Minibinder design against a small, acid-soluble spore protein

The target was a small, acid-soluble spore protein of the H family from Cytobacillus.

Target sequence: MRLDLSRAKQILKSKESCHITFDGTRVVIDDIFELSNMARIHDKENRSNEQVVSLSNLIEESQPEN

Starting binder: SREARTAYLLAKALDKVLRLLREAGEEVEPPEFSENVTIRDLFNAMKKYYIRYAKLKGVPYREFDFEALEKGDDEEVEALEEFLEELEAQ

Modelled complex:
Amino acid sequence: MRLDLSRAKQILKSKESCHITFDGTRVVIDDIFELSNMARIHDKENRSNEQVVSLSNLIEESQPEN
Amino acid sequence: SREARTAYLLAKALDKVLRLLREAGEEVEPPEFSENVTIRDLFNAMKKYYIRYAKLKGVPYREFDFEALEKGDDEEVEALEEFLEELEAQ
Repeated sequence: MRLDLSRAKQILKSKESCHITFDGTRVVIDDIFELSNMARIHDKENRSNEQVVSLSNLIEESQPEN
Repeated sequence: SREARTAYLLAKALDKVLRLLREAGEEVEPPEFSENVTIRDLFNAMKKYYIRYAKLKGVPYREFDFEALEKGDDEEVEALEEFLEELEAQ
């Protein structure tokens, strides 16, 4: 499900462990730029792999059922 | 990396310029980008909105050397950082 601004802000503030992907790669949101609808992210498995992307390209995926 | 820092600084500048435009009474929409946002995309967007802001305020447009920024040239990156500080002071 495509990530919207309200949800992205909630995730960043709560520091929730959420399954967010960019282009199929799991990422962590570091900053949100509200007026441009963008975020600064890094790969979950490689902190040094940082980039700035549009929020419209971030996907929140369901956790595996338990 | 130098590219990641430059992108970060440009994104911050873009967001601040958009905020300044809205505070000046302008209706602004978020820019639209392709899935693979580049430093040039961020620079062009920031430049476009900043030129609009500078014209609205009647002040000179500050020019940047995009090629230097793209390479992460220390002097141009520092100029961008100073620009951000000026924007934040407004």

All structures and binding outcomes described here were computed, and none was measured.

1. Pro30→Val + Glu75→Asp was predicted to be neutral, so the starting binder remained the working design. Valine lay against target Ser36 as proline had, in the loop after the binder's first helix. Position 75, in the fourth helix, made no lasting target contact with either acid.

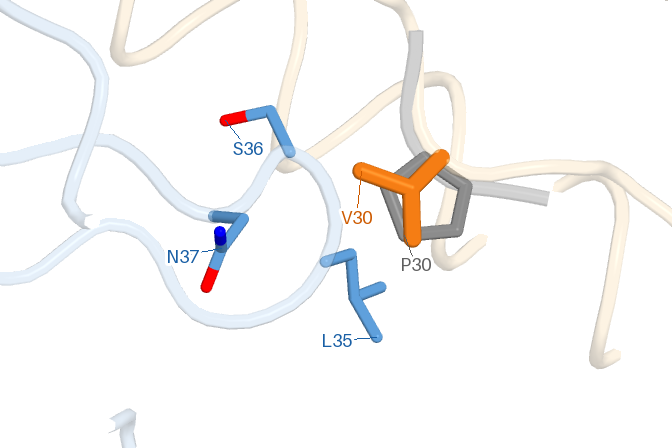
Pro30→Val beside target Leu35, Ser36 and Asn37, with the old side chain gray, the new one orange and target residues blue. In every panel, a dashed line is a polar contact in that particular model; the text counts only contacts that most of the models share.

2. With Ala7→Gly + Ala11→Pro + Phe33→Ile + Glu35→Arg, predicted affinity fell. Arg35 turned a like-charge encounter with target Asp23 into a salt bridge and hydrogen-bonded to target Asn57. However, Ile33 only grazed target Met38, and Pro11 lost alanine's contact with target Val52. Glycine and proline also tend to destabilize helices, which may have outweighed the better charge pairing.

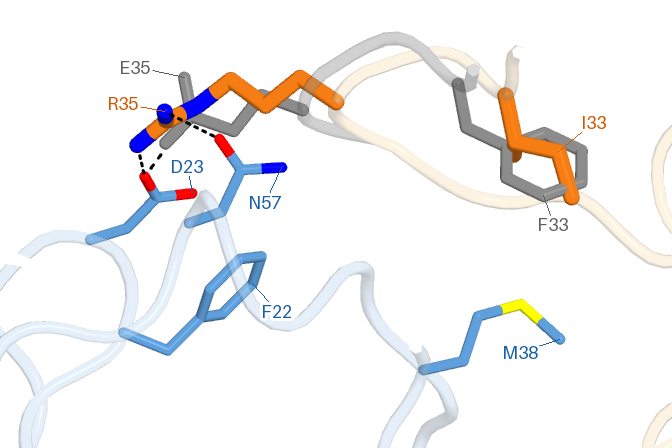
Glu35→Arg and Phe33→Ile with target Phe22, Asp23, Met38 and Asn57.

3. Leu14→Ile + Asp15→Glu was predicted to be beneficial and became the working design. Both positions lie in the first helix. Asp15 had hydrogen-bonded to the backbone of target Leu35 and Ser36. The longer glutamate kept those bonds and added the target's Glu34 backbone and Ser36 side chain, a good use of a carboxylate against a loop's hydrogen-bond donors. Position 14 shifted from target Ser36 to the more hydrophobic Met38, so either swap could have contributed.

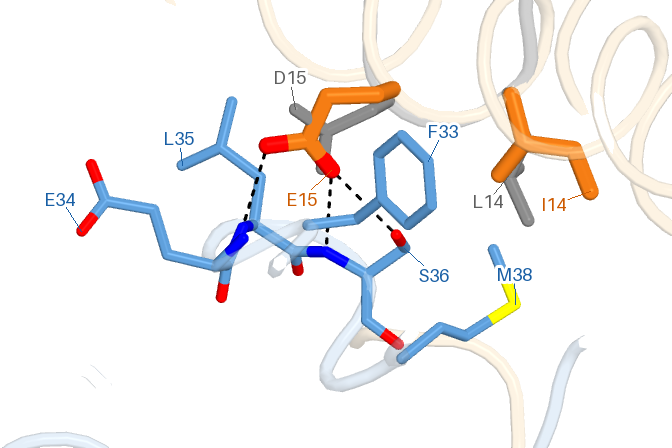
Asp15→Glu and Leu14→Ile with target Phe33, Glu34, Leu35, Ser36 and Met38.

4. Tyr8→Arg + Phe33→Tyr + Leu42→Met scored below the working design. Tyr8, in the first helix, had rested on target Phe33 and Arg40 and hydrogen-bonded to target Asp31. Arginine kept only the Arg40 contact, bringing positive charges together, the likeliest cause of the drop. The binder's Tyr33 and Met42 both still met target Met38.

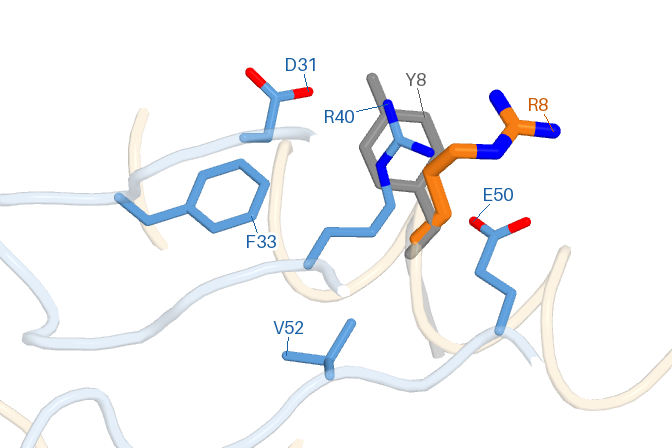
Tyr8→Arg with target Asp31, Phe33, Arg40, Glu50 and Val52.

5. Predicted affinity fell sharply with Lys12→Glu + Glu15→Ala. The complex could not be modelled reliably, so the new contacts were unknown. Both original residues had leaned on target Phe33, and an alanine side chain cannot make Glu15's hydrogen bonds, so the binder plausibly lost an anchor.

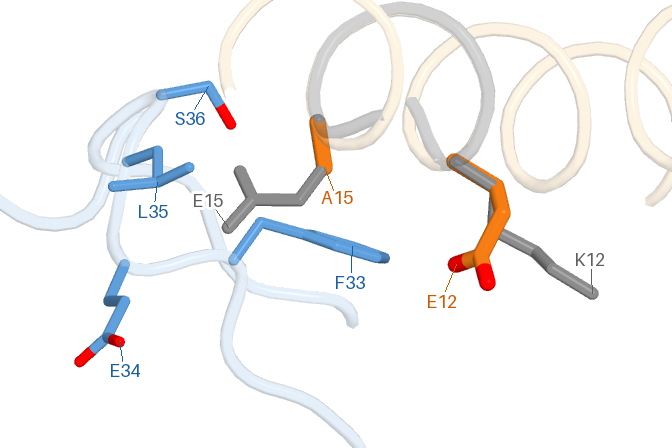
Glu15→Ala and Lys12→Glu, overlaid on the earlier design's pose, with target Phe33, Glu34, Leu35 and Ser36.

6. Lys16→Arg + Leu18→Met + Tyr61→Ile raised predicted affinity, and all three swaps were carried forward. Met18, in the first helix, covered target Leu35 and Ser36 just as leucine had, while positions 16 and 61 made no stable target contact before or after. The contacts did not explain the gain.

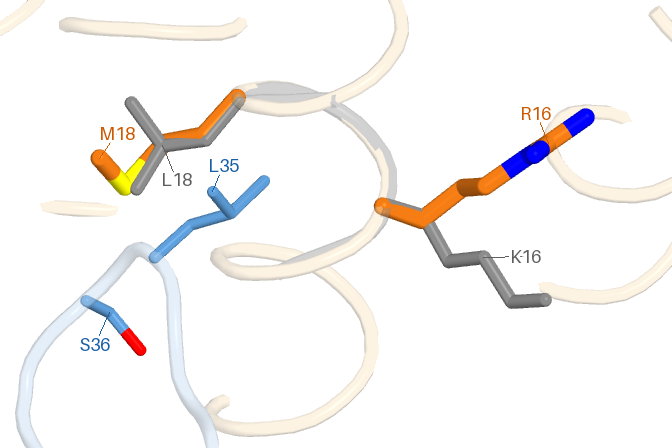
Leu18→Met and Lys16→Arg with target Leu35 and Ser36.

7. The variant Ala7→Tyr + Tyr8→Phe + Arg19→Glu + Glu35→Thr was expected to hurt binding. The three helix positions kept their target partners: Val52 for position 7, Phe33 and Arg40 for position 8, and Leu35 for position 19. Thr35 removed the repulsion with target Asp23 but traded target Asn57 for Phe22, and binder Leu42 came off target Met38. No single cause stood out.

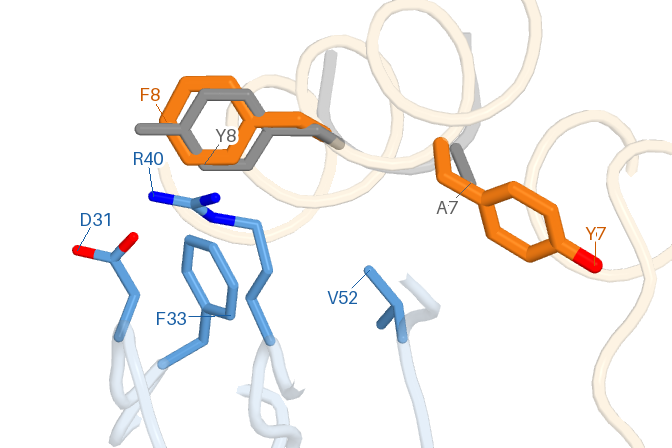
Tyr8→Phe and Ala7→Tyr with target Asp31, Phe33, Arg40 and Val52.

8. Met18→Leu + Arg19→Tyr + Pro30→Val + Phe66→Glu left predicted affinity about level and was not kept. Leu18 and Tyr19 still met target Leu35, Val30 still met target Ser36, and position 66 stayed out of the interface. Since leucine returned to position 18 at no evident cost, methionine was probably not essential there.

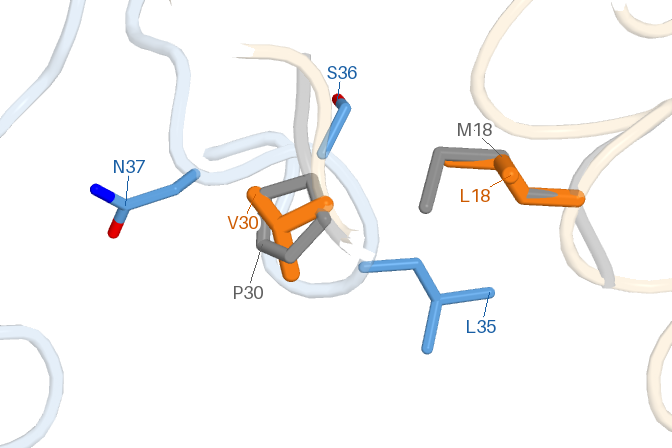
Pro30→Val and Met18→Leu with target Leu35, Ser36 and Asn37.

9. Lys12→Arg + Glu35→Leu + Asn36→Arg + Val37→Ile scored above the working design and replaced it. In the binder's loop, Leu35 removed the acid near target Asp23 and packed against target Phe22, Asp23 and Asn57. Where Asn36 had made no lasting contact, arginine lay on target Phe22 and formed a salt bridge with Asp23. Ile37 settled onto target Val53, which valine had only brushed, and Arg12 stayed on target Phe33. Better charge pairing and fuller packing probably combined, though no swap was tested alone.

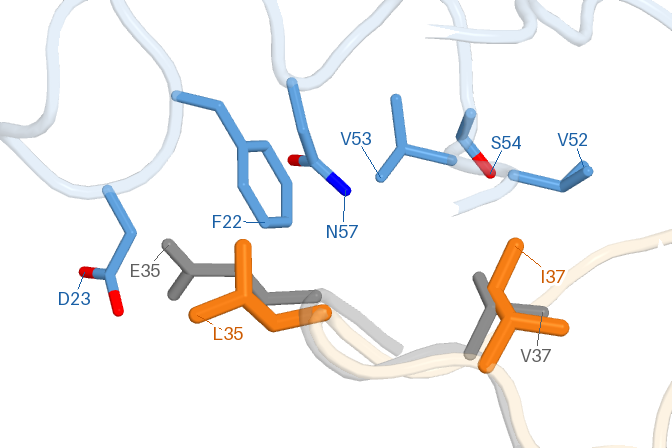
Glu35→Leu and Val37→Ile with target Phe22, Asp23, Val52, Val53, Ser54 and Asn57.

10. Ala4→Tyr + Glu15→Tyr was predicted to be deleterious. Near the start of the first helix, Tyr4 extended alanine's contact with target Glu50 to Gln51 and hydrogen-bonded to target Arg40. Tyr15 still covered target Phe33 and Leu35 but made none of glutamate's hydrogen bonds, and binder Ile14 left target Met38. The added contacts apparently could not repay those losses.

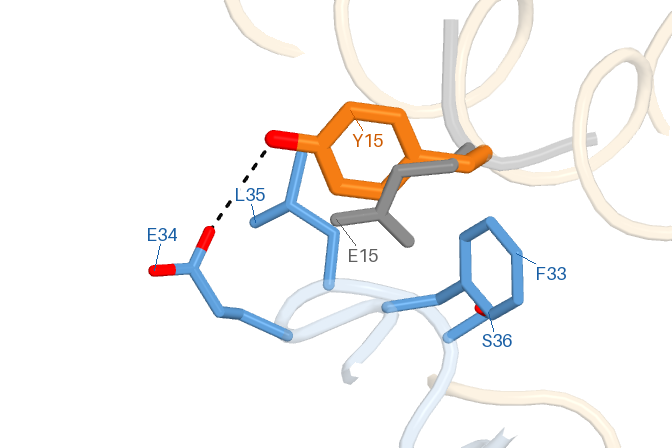
Glu15→Tyr with target Phe33, Glu34, Leu35 and Ser36.

11. Glu15→Asp + Met18→Leu + Arg22→Gln + Ile37→Met brought a large fall in predicted affinity. The shorter Asp15 lost the hydrogen bond to the target's Glu34 backbone and the packing on target Leu35, which Gln22 also now scarcely reached. Leu18 kept its partners, and Met37 spread onto target Met38 and Val52. A looser hold on the target loop may have contributed, but Met37 could not be excluded.

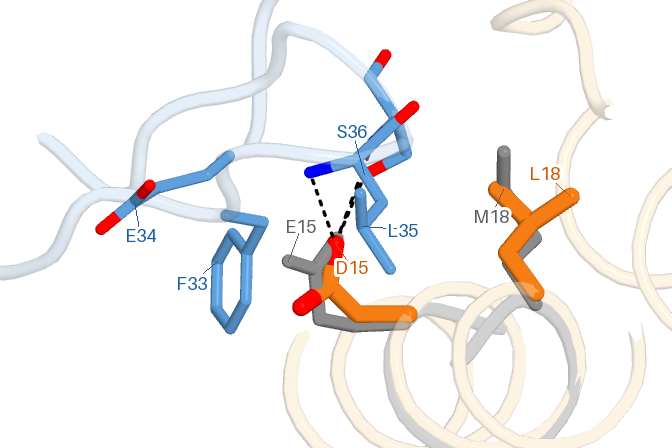
Glu15→Asp and Met18→Leu with target Phe33, Glu34, Leu35 and Ser36.

12. For Tyr8→Phe + Ile37→Arg, predicted affinity was lower. Phe8 kept tyrosine's contacts. Arg37 hydrogen-bonded to the backbone of target Val52 but gave up the packing on target Val53, and the neighbouring binder Arg36 lost both target Phe22 and its salt bridge with Asp23. This suggested that a long, charged residue at 37 disturbed the binder's loop.

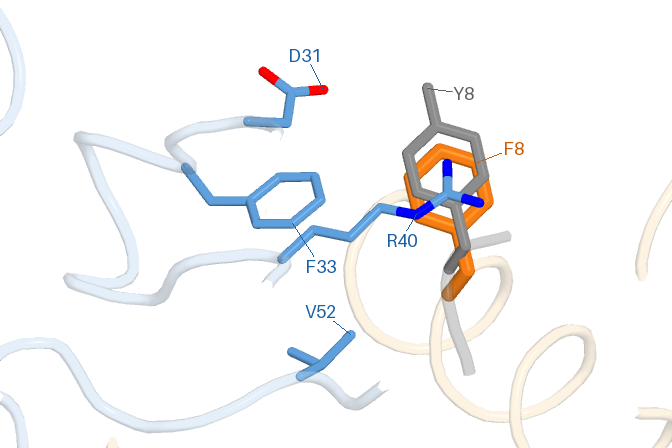
Tyr8→Phe with target Asp31, Phe33, Arg40 and Val52.

13. Glu15→Ile + Ile37→Leu scored far below the working design. Ile15 sat against target Phe33, Leu35 and Ser36 without any hydrogen bonds, probably leaving the loop's polar groups poorly satisfied. Leu37 kept target Val53 and added Val52, but binder Arg36 slipped off target Phe22, so the damage may have been shared between the two sites.

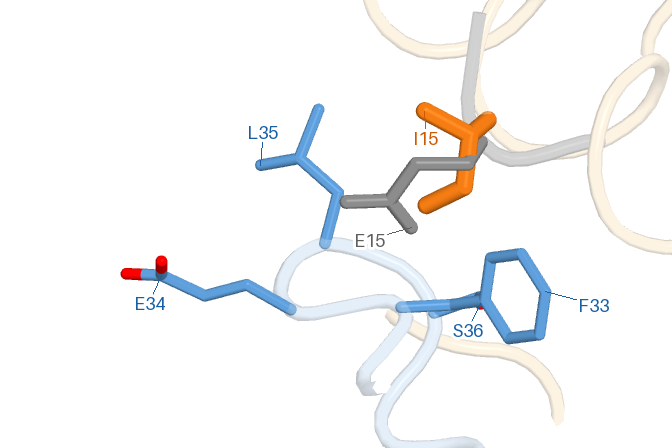
Glu15→Ile with target Phe33, Glu34, Leu35 and Ser36.

14. Together, Tyr8→Phe + Glu15→Gln + Pro31→Arg + Leu35→Phe were expected to hurt. Gln15, close to glutamate in shape but uncharged, kept the bonds to the backbone of target Glu34 and Leu35 and lost those to Ser36. Arg31 also lost proline's contact with that serine, so a weaker grip there was a plausible cause. Phe8 moved from target Phe33 toward Glu50, Gln51 and Val52, while the binder's Phe35 kept leucine's partners.

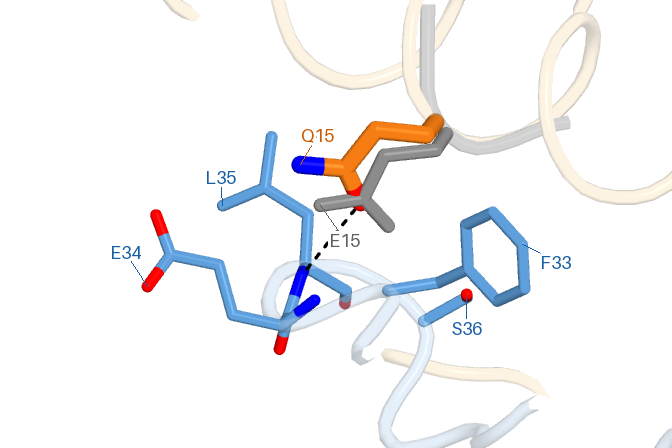
Glu15→Gln with target Phe33, Glu34, Leu35 and Ser36.

15. Arg19→Tyr + Arg22→Lys scored about even with the working design, which was retained. Both first-helix positions continued to touch target Leu35. That contact probably depended on the nonpolar parts of the side chains, which a tyrosine ring or a lysine stem could also supply.

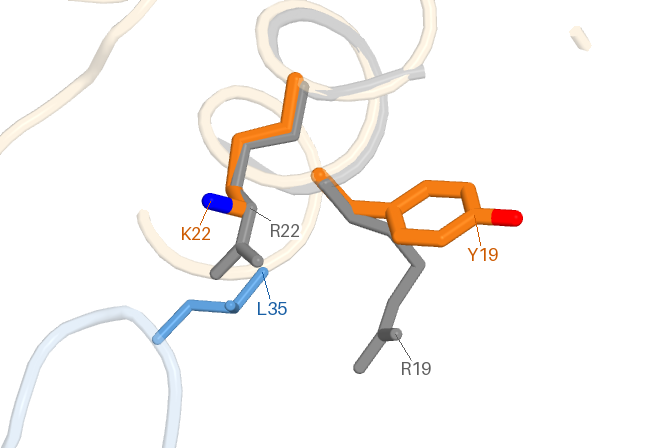
Arg19→Tyr and Arg22→Lys with target Leu35.

16. Arg12→Pro + Glu15→Ser was predicted to be strongly deleterious. Ser15 still hydrogen-bonded to target Ser36, but the short side chain lost the backbone bonds and the packing on target Phe33 and Leu35. Pro12 stayed on target Phe33, yet it may have bent the helix, as binder Tyr8 moved off that ring toward target Glu50.

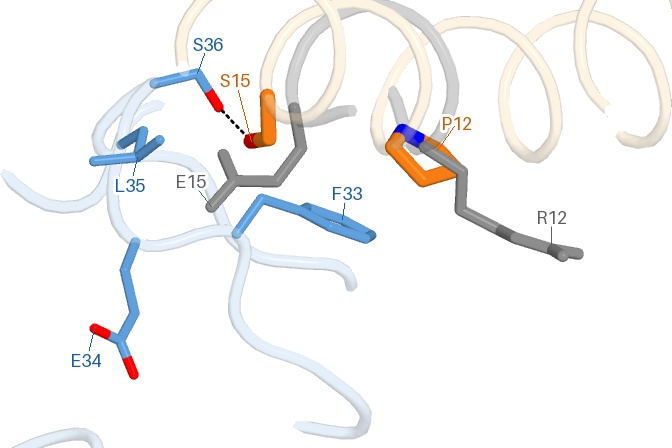
Glu15→Ser and Arg12→Pro with target Phe33, Glu34, Leu35 and Ser36.

17. With Arg12→Asp + Glu15→Met + Pro31→Leu + Phe33→Val, predicted affinity fell steeply. No dependable bound arrangement emerged. The replaced residues had contacted target Phe33, the Glu34 to Ser36 loop and Met38, so much of the interface changed at once. As in variant 5, an acid at 12 accompanied the loss of the carboxylate at 15, and their effects could not be separated.

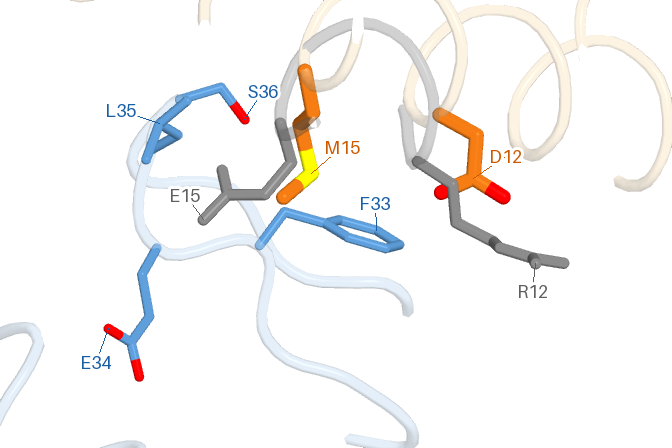
Glu15→Met and Arg12→Asp with target Phe33, Glu34, Leu35 and Ser36.

18. Tyr8→Asp + Arg12→Val + Glu15→Met was expected to hurt binding severely. Asp8 gained a salt bridge with target Arg40 but left target Phe33, which the short Val12 hardly reached. Met15 kept glutamate's packing without its hydrogen bonds. The new ion pair seemed a poor exchange for the weakened hold on the aromatic ring and the loop.

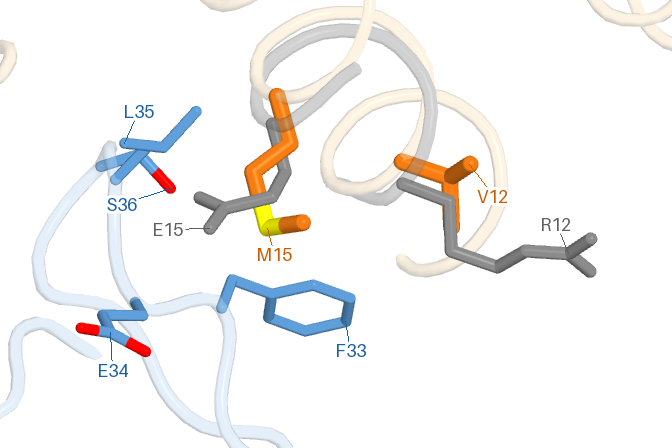
Glu15→Met and Arg12→Val with target Phe33, Glu34, Leu35 and Ser36.

19. The pair Tyr8→Phe + Glu15→Asp lowered predicted affinity. Asp15 kept its bonds to target Leu35 and Ser36 but did not reach the backbone of target Glu34. Phe8 slid from target Phe33 toward Glu50, Gln51 and Val52, and binder Ile14 lost target Met38. Even these conservative swaps appeared to reseat the helix less favorably.

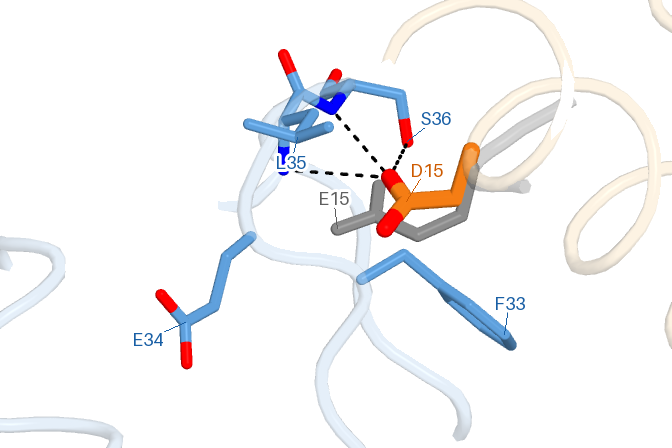
Glu15→Asp with target Phe33, Glu34, Leu35 and Ser36.

The best design overall was variant 9, which also carried the swaps from variants 3 and 6. Its predicted affinity was far above that of the starting binder, and its interface was modelled with confidence.

Final binder: SREARTAYLLARAIERVMRLLREAGEEVEPPEFSLRITIRDLFNAMKKYYIRYAKLKGVPIREFDFEALEKGDDEEVEALEEFLEELEAQ

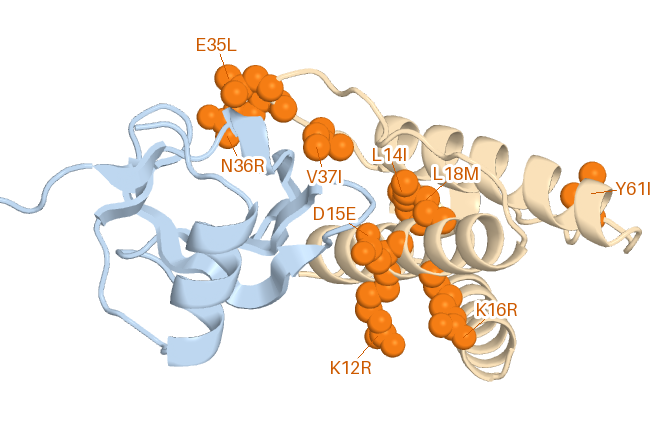
The whole final complex, with the target pale blue, the binder pale orange and side chains that differ from the start as orange spheres.

The predictions favored a first helix anchored by glutamate at binder position 15, hydrogen-bonded to the target's Glu34 to Ser36 loop. Every variant that replaced this glutamate fared worse, although each carried other swaps. They also favored enclosing target Phe33 with tyrosine at 8, alanine at 11 and a long basic residue at 12, while the binder's Ile14 and Phe33 covered target Met38. Positions 18, 19, 22 and 30 accepted some alternatives that preserved packing on target Leu35 or Ser36.

In the binder's loop, the favored combination was a hydrophobic residue at 35 against target Phe22, arginine at 36 paired with target Asp23, and isoleucine at 37 on target Val53. The predictions argued against proline or glycine in the contacting helix, like charges beside target Arg40 or Asp23, an acid at 12, replacing Tyr8 or Ile37, and above all giving up the hydrogen bonds of Glu15.